# Fitting an antibody to a glutaredoxin domain

How can a binder cover greasy side chains without stranding the polar groups beside them? That is the problem posed by this glutaredoxin domain-containing protein from Bacillales, where hydrophobic loop residues lie among charged side chains and exposed backbone.

Target sequence: MNKQVIVYSAQGCNECNMVKQMLTQEGIPFEVRDVLANPEYQQEVEKFGFMGIPVTVVEDQAVKGFNPDELKKLVELARN

Starting antibody Fv: VH: EVQLVESGGGLVQPGGSLRLSCAASGFTSSSGGVHWVRQAPGKGLEWVAGIRTYFGRTYYADSVKGRFTISADTSKNTAYLQMNSLRAEDTAVYYCARNLSFSGDYFAYWGQGTLVTVSS VL: DIQMTQSPSSLSASVGDRVTITCRASQDITNDLAWYQQKPGKAPKLLISWASSLQSGVPSRFSGSGSGTDFTLTISSLQPEDFATYYCQQDLTRHLTFGQGTKVEIK

Computed backbone of the complex, before any changes:
Amino acid sequence: MNKQVIVYSAQGCNECNMVKQMLTQEGIPFEVRDVLANPEYQQEVEKFGFMGIPVTVVEDQAVKGFNPDELKKLVELARN
Amino acid sequence: EVQLVESGGGLVQPGGSLRLSCAASGFTSSSGGVHWVRQAPGKGLEWVAGIRTYFGRTYYADSVKGRFTISADTSKNTAYLQMNSLRAEDTAVYYCARNLSFSGDYFAYWGQGTLVTVSS
Amino acid sequence: DIQMTQSPSSLSASVGDRVTITCRASQDITNDLAWYQQKPGKAPKLLISWASSLQSGVPSRFSGSGSGTDFTLTISSLQPEDFATYYCQQDLTRHLTFGQGTKVEIK
């Protein structure tokens, strides 16, 4: 039973695709929040203190960018 | 080739205003942002302001918030820094700098800098 | 805001020496750290992003390491053209901050 995983993303973002690919390879379902389709999603990103994307969120933990070591910790959190 | 050219620096009295321009060429992407970074004589680097036009967001250092306004005209590939209520401590070389990363705000591209002197 | 503290503030070394500069963040910044070189009268030049990713065209004698709060820039064999001031910069949050700089002088 996986916890909710959210990926803030936009079209044309290669790093965003790398995160989605890693989560897919790990068997982790995720919700994509497109920051260009809904400006409120960029505001959510900024609540974590970030300016950029991708941002991957599980509960209150957020990882900016494609950072495999930090993303692996989020995957472990999502599975627990 | 990517180039950034600042202009608009000069001598101004305290309380005065200046508008800096950063003209960019060789950029086709809106994924990153344009930032202003200043350096007072003999001192280190200080980030001043940034604009990420892709997200429509502006950001300011506390030292300039309310006095400086960053903007961009994407049709001209130009960013601006409107500096109002200038103080002696604003004296510095002002660099424009760009990141192209969606996630990171590190600057692979820098202009030559433009000197702003605030003096009586 | 996240404070970045560099050590040392200056150093002198001979050509061929291994030089190490450290940067400490006031909070965990993961690997969101960049290193710049600046020569007198010139704009800064990006050396390293993401703590350890060497920028294209930067000589392989430069390397970066660290994560969390403690970061290191290493020059494995100092060359005469490496006389400069070096800055670290965090880019985790929207209020970007630089270290105060480390001046490297060649004997």

All structures and outcomes here are computed by a predictive model, with nothing measured in an assay. Each candidate is compared with the working design, the best so far. Numbering is sequential along each chain; antibody residues are marked VH or VL, and unmarked residues belong to the target.

## VH serine 103 to alanine, VL asparagine 31 to aspartate

What follows from removing a CDR-H3 hydroxyl and adding a CDR-L1 charge?

Result: The candidate is expected to be a weaker binder. VH Ser103 hydrogen-bonds to Glu15 through its side chain and to Ile53 and Lys64 through its backbone. Alanine offers only backbone bonds, to Glu15 and Ile53. VL Asp31 keeps the bond to Asn67, so suspicion falls on the missing hydroxyl, though neither swap is tested alone.

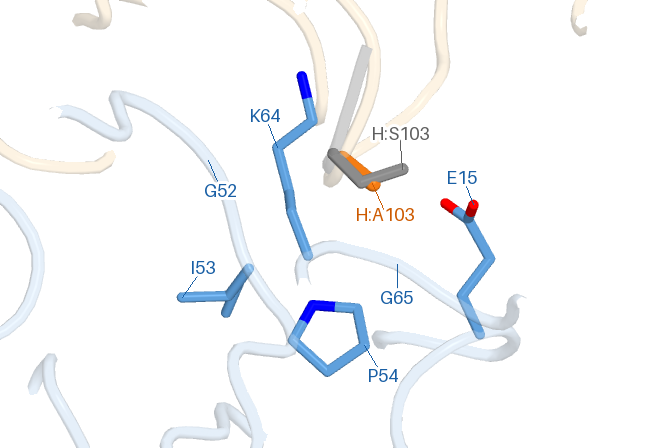
VH serine 103 to alanine near Glu15, Ile53 and Lys64, with the old side chain gray, the new one orange and target residues blue. Dashes in these pictures mark polar contacts in a single prediction; the discussion ignores those that don't recur across predictions.

## VH tyrosine 59 to isoleucine

Can an aliphatic side chain replace this CDR-H2 ring?

Result: The modelled interface deteriorates. Tyrosine hydrogen-bonds to Glu46 and rests against both it and Met51. Isoleucine reaches only Met51, which also loses contact with VH Asp105 and VL Leu96. This spot apparently wants a nonpolar body with a polar tip.

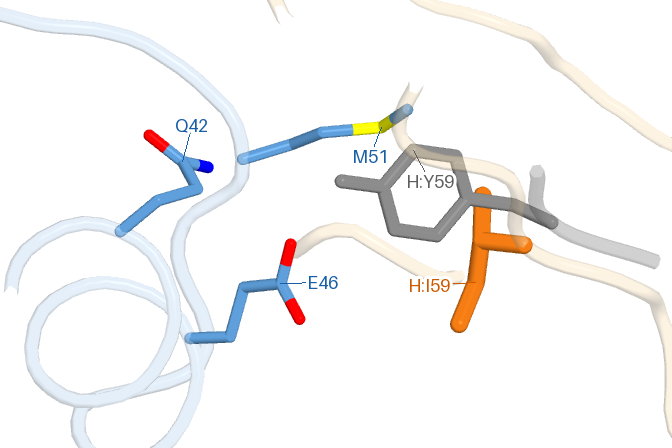
VH tyrosine 59 to isoleucine beside Gln42, Glu46 and Met51.

## VH phenylalanine 55 to isoleucine

How does a similar exchange fare earlier in CDR-H2?

Result: The swap is predicted to stabilize the complex, and it enters the working design. Phenylalanine touches Val35, Gln42 and Ile53, whereas isoleucine keeps only Gln42; VH Tyr54 also loses its bond to the Gln11 backbone. These contacts do not explain the gain, although a smaller hydrophobe may sit more easily here.

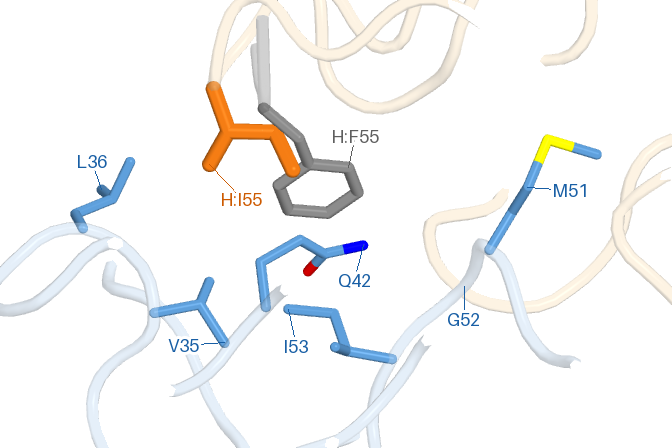
VH phenylalanine 55 to isoleucine among Val35, Gln42 and Ile53.

## VH isoleucine 55 to methionine, tyrosine 59 to aspartate, phenylalanine 102 to leucine

What happens when CDR-H2 and CDR-H3 change together?

Result: A much weaker binder is expected, and the model finds no reliable pose. Aspartate could repel Glu46, while leucine removes the ring that lies over Gly12, Cys13 and Ile53. Without a trustworthy structure, both explanations are conjecture.

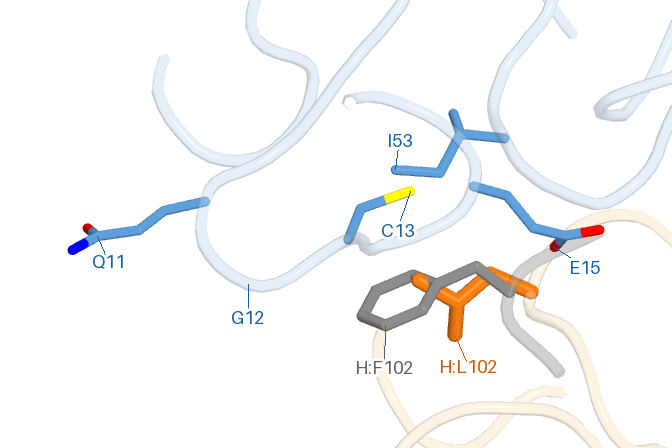
VH phenylalanine 102 to leucine near Gly12, Cys13 and Ile53.

## VH tyrosine 59 to phenylalanine, serine 103 to glycine

Can these loops spare their hydroxyls?

Result: The pair is predicted to destabilize the complex. VH Phe59 still covers Glu46 and Met51 but cannot make tyrosine's hydrogen bonds to Gln42 and Glu46. VH Gly103 retains only a backbone bond to Glu15, and both it and VH Phe102 lose their backbone pairing with Ile53. Glycine may loosen the loop, but either swap could be responsible.

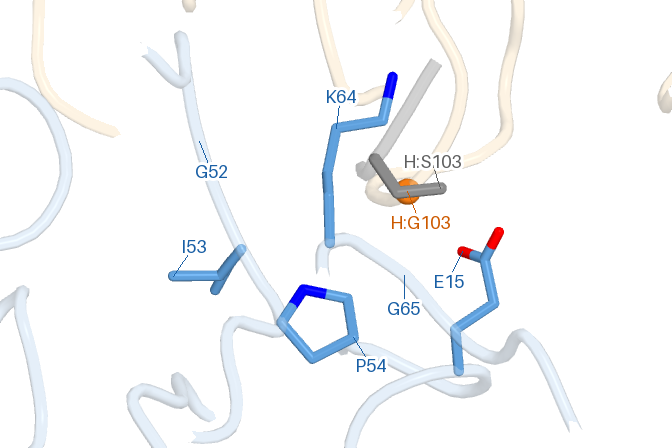
VH serine 103 to glycine near Glu15, Ile53 and Lys64.

## VH tyrosine 54 to leucine, isoleucine 55 to threonine, serine 103 to tyrosine

What if CDR-H2 loses a ring and CDR-H3 gains one?

Result: The modelled interface deteriorates sharply, leaving the binding position uncertain. The swaps alter the side chains facing Leu36 and Gln42 and put a bulky ring where serine fits against Glu15 and Ile53. Crowding is plausible but unproven.

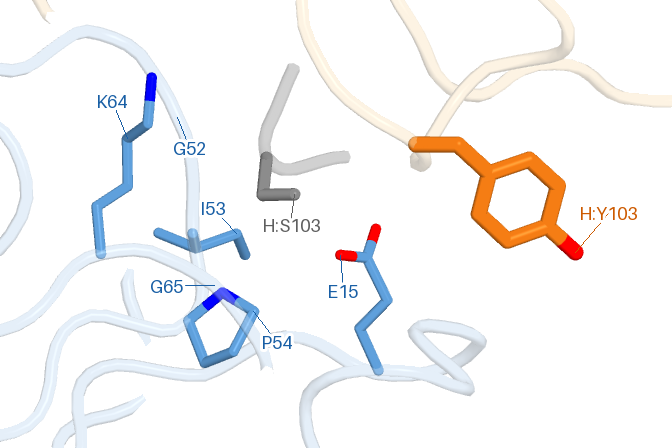
VH serine 103 to tyrosine, overlaid on the earlier design's pose near Glu15, Ile53 and Lys64.

## VH isoleucine 55 to glycine, aspartate 105 to threonine

What comes of deleting a CDR-H2 side chain and neutralizing one in CDR-H3?

Result: This candidate is expected to bind more weakly. VH Gly55 gives up Gln42 and merely grazes Leu36, and VH Thr105 hardly reaches Met51, which aspartate contacts. VH Arg52 picks up a bond to Gln42, apparently too little to offset the thinner packing.

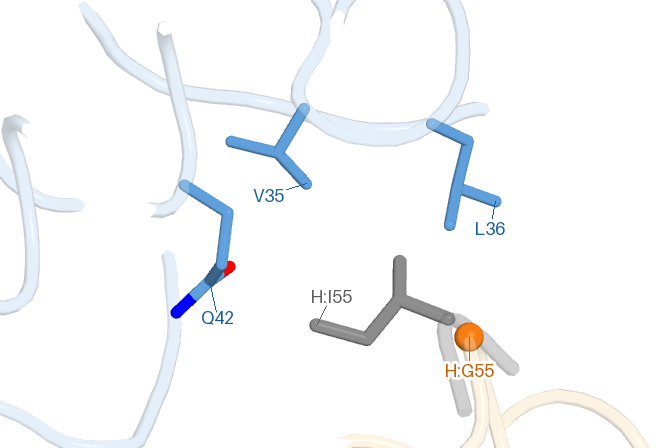
VH isoleucine 55 to glycine near Val35, Leu36 and Gln42.

## VH serine 101 to phenylalanine

How does an aromatic ring fare at this CDR-H3 position?

Result: The swap is predicted to destabilize the complex severely. Serine hydrogen-bonds to Glu15, while phenylalanine only presses against it, and VL Leu92 loses its backbone bond to Lys64. Covering a carboxylate while removing its partner probably carries a steep cost.

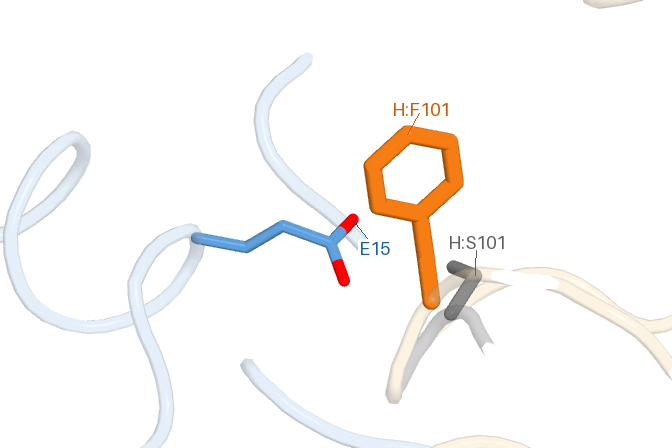
VH serine 101 to phenylalanine beside Glu15.

## VH arginine 52 to methionine, phenylalanine 102 to tyrosine, VL arginine 94 to threonine

What is the effect of neutralizing CDR-H2 and CDR-L3 arginines while adding a CDR-H3 hydroxyl?

Result: The modelled interface deteriorates. VH Met52 preserves the Met51 contact, and VH Tyr102 keeps the ring's packing while gaining a backbone bond to Glu15. VL Thr94 holds Gly49 and Met51 and adds Phe50, but loses arginine's packing and backbone-directed hydrogen bond at Glu46. That shorter reach is a possible cause.

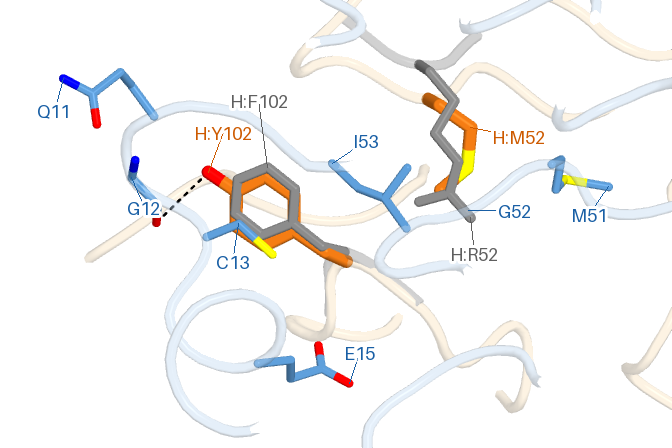
VH phenylalanine 102 to tyrosine and arginine 52 to methionine, with Gly12, Cys13, Met51 and Ile53.

## VH arginine 52 to methionine, VL threonine 93 to isoleucine

How do more hydrophobic side chains fare in CDR-H2 and CDR-L3?

Result: A stronger binder is expected, and both swaps join the working design. VL Thr93 only brushes Gly49 and Met51, whereas isoleucine settles against Gly49 and Phe50. VH Met52 covers Met51 without arginine's charge. Elsewhere, VH Asp105 gains a salt bridge to Lys64 and VH Ile55 reaches Val35. Better nonpolar coverage is a reasonable explanation, with the credit shared.

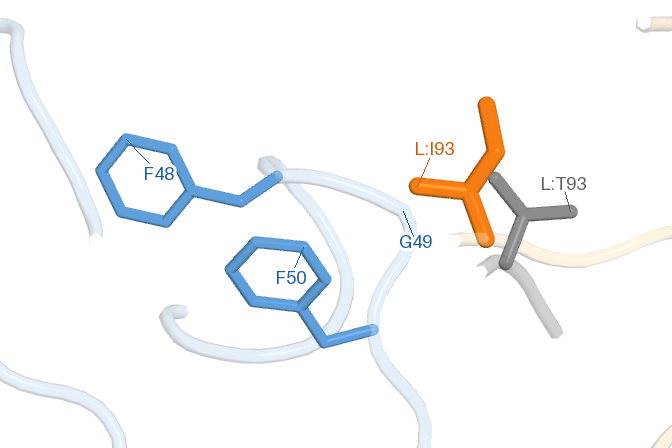
VL threonine 93 to isoleucine beside Gly49 and Phe50.

## VH isoleucine 55 to glutamine, serine 103 to aspartate

What does extra polarity do in these heavy-chain loops?

Result: The candidate is expected to be a far weaker binder, and it cannot be placed with confidence. Glutamine replaces a hydrophobe now nestled against Val35, Leu36 and Gln42. Aspartate would put a negative charge beside Glu15, where serine supplies a hydroxyl. Either mismatch could contribute.

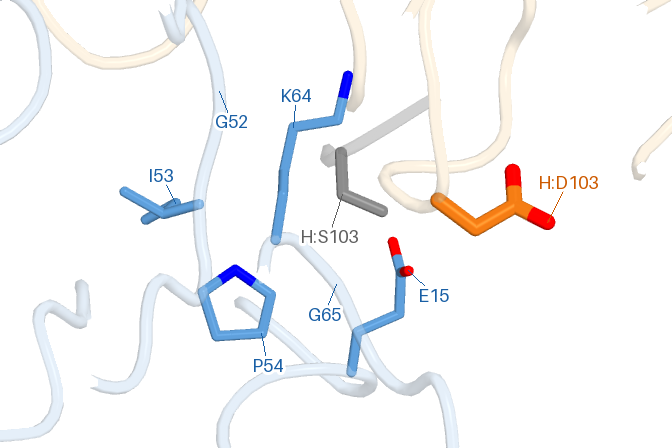
VH serine 103 to aspartate, overlaid on the earlier design's pose near Glu15 and Lys64.

## VH phenylalanine 102 to tyrosine, glycine 104 to serine, VL histidine 95 to proline

What follows from adding hydroxyls to CDR-H3 and a proline to CDR-L3?

Result: The modelled interface improves, and the working design takes all three swaps. VH Tyr102 keeps phenylalanine's contacts and adds a hydrogen bond to the Gly12 backbone, while VH Tyr54 gains one to Gln42. VH 104 and VL 95 make no steady target contact before or after, but may stiffen their loops. No swap can be credited alone.

VH Met52 and VH Tyr102 have now each appeared in an improved candidate, which strengthens the suspicion about VL Thr94 in their earlier combination.

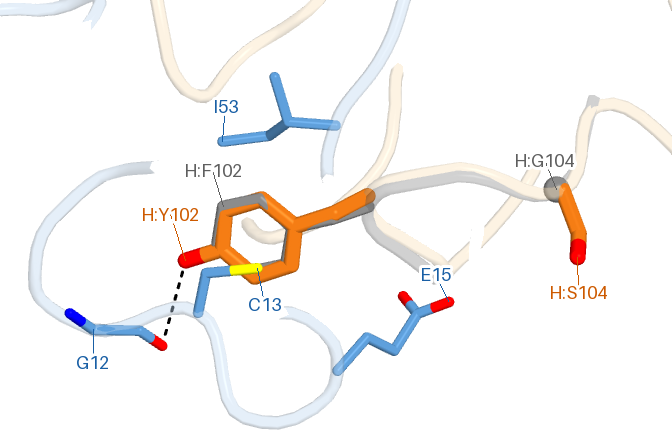
VH phenylalanine 102 to tyrosine and glycine 104 to serine, with Gly12, Cys13, Glu15 and Ile53.

## VH tyrosine 54 to histidine, isoleucine 55 to arginine, VL isoleucine 93 to phenylalanine

How do a more polar CDR-H2 and a CDR-L3 ring combine?

Result: Together they are predicted to destabilize the complex greatly. VH His54 loses tyrosine's hold on Gln42, Gly52 and Ile53, scarcely touching even Leu36. VH Arg55 hydrogen-bonds to Gln42 and the Met51 backbone but gives up Val35. VL Phe93 keeps isoleucine's partners, so the CDR-H2 swaps look the likelier cause.

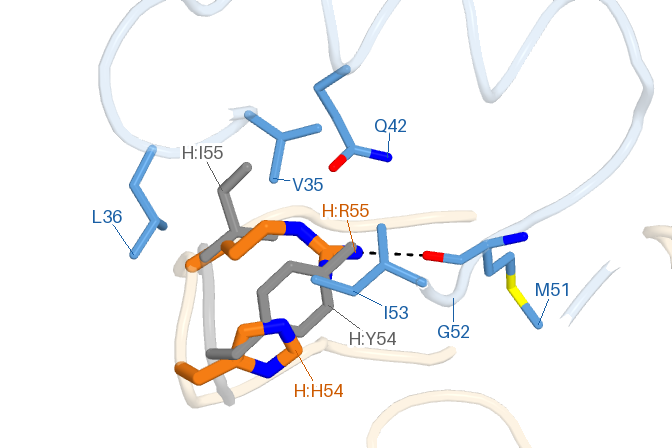
VH isoleucine 55 to arginine and tyrosine 54 to histidine, near Val35, Leu36, Gln42 and Ile53.

## VH tyrosine 54 to histidine, arginine 57 to methionine, tyrosine 59 to phenylalanine

Can CDR-H2 trade away its hydroxyls and a charge?

Result: The modelled interface deteriorates markedly. VH His54 again makes little contact. VH Met57 touches Gln42 and Glu46 but cannot form arginine's salt bridge to Glu46, and VH Phe59 forfeits its hydrogen bonds to both. The salt bridge from VH Asp105 to Lys64 also disappears. Leaving Glu46 covered without these partners probably contributes.

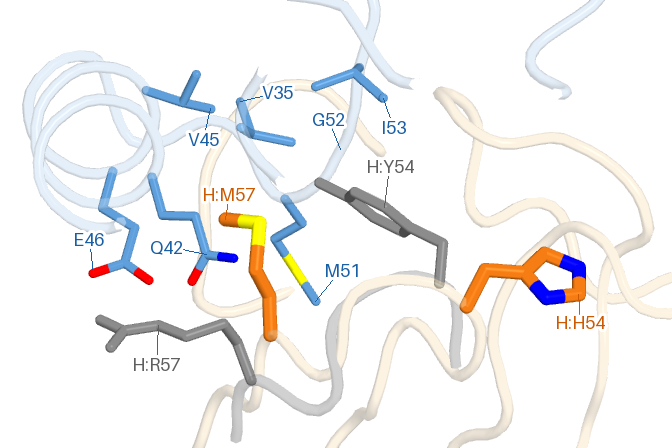
VH tyrosine 54 to histidine and arginine 57 to methionine, near Gln42, Glu46 and Ile53.

## VL threonine 30 to histidine

What does an imidazole do in CDR-L1?

Result: Predicted binding is essentially unchanged, so the working design keeps threonine. Histidine preserves the contact with Glu70 and adds a hydrogen bond, which may simply replace one to water.

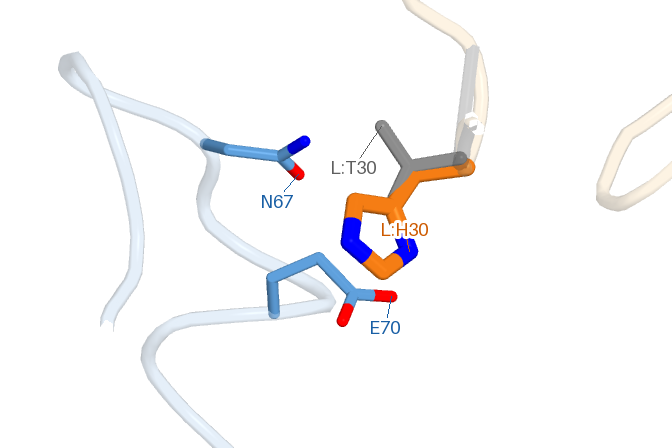
VL threonine 30 to histidine beside Asn67 and Glu70.

## What this target wants from a binder

The best design overall carries VH Met52, Ile55, Tyr102 and Ser104, plus VL Ile93 and Pro95. It has a confidently modelled interface and is expected to be a much stronger binder than the starting antibody.

Final sequence: VH: EVQLVESGGGLVQPGGSLRLSCAASGFTSSSGGVHWVRQAPGKGLEWVAGIMTYIGRTYYADSVKGRFTISADTSKNTAYLQMNSLRAEDTAVYYCARNLSYSSDYFAYWGQGTLVTVSS VL: DIQMTQSPSSLSASVGDRVTITCRASQDITNDLAWYQQKPGKAPKLLISWASSLQSGVPSRFSGSGSGTDFTLTISSLQPEDFATYYCQQDLIRPLTFGQGTKVEIK

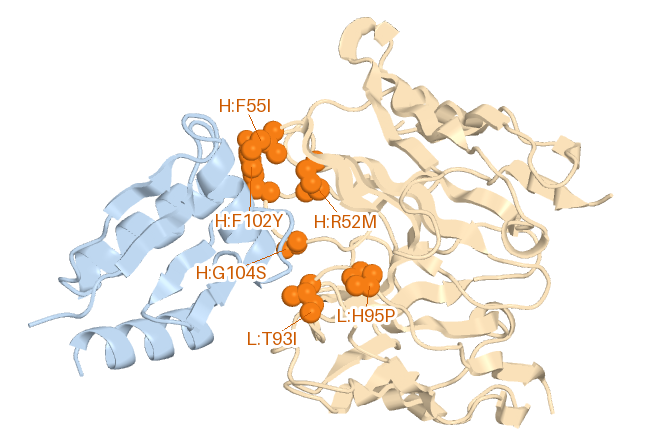
The final complex, with the target pale blue, the antibody pale orange and side chains that differ from the start as orange spheres.

The predictions favor nonpolar cover for the Gly49 to Met51 loop, supplied by VH Met52 and VL Leu92, Ile93 and Leu96, with the long VL Arg94 bonding to nearby target backbone. They also favor a medium-sized hydrophobe at VH 55, facing Val35 and Leu36, and an aromatic ring at VH 102 over Gly12, Cys13 and Ile53.

The surrounding polar groups appear to need matching partners: small hydroxyl side chains at VH 101 and 103 for Glu15, VH Arg57 and Tyr59 for Glu46, VH Tyr54 for Gln42, and VH Asp105 for Lys64. VH 102 and 103 also pair with the Ile53 backbone.

The predictions argue most directly against a bulky hydrophobe at VH 101 and an aliphatic replacement for VH Tyr59. Combined swaps also suggest avoiding acids facing the glutamates, polar residues or glycine at VH 55, histidine at VH 54, a shorter side chain at VL 94 and replacement of VH Ser103.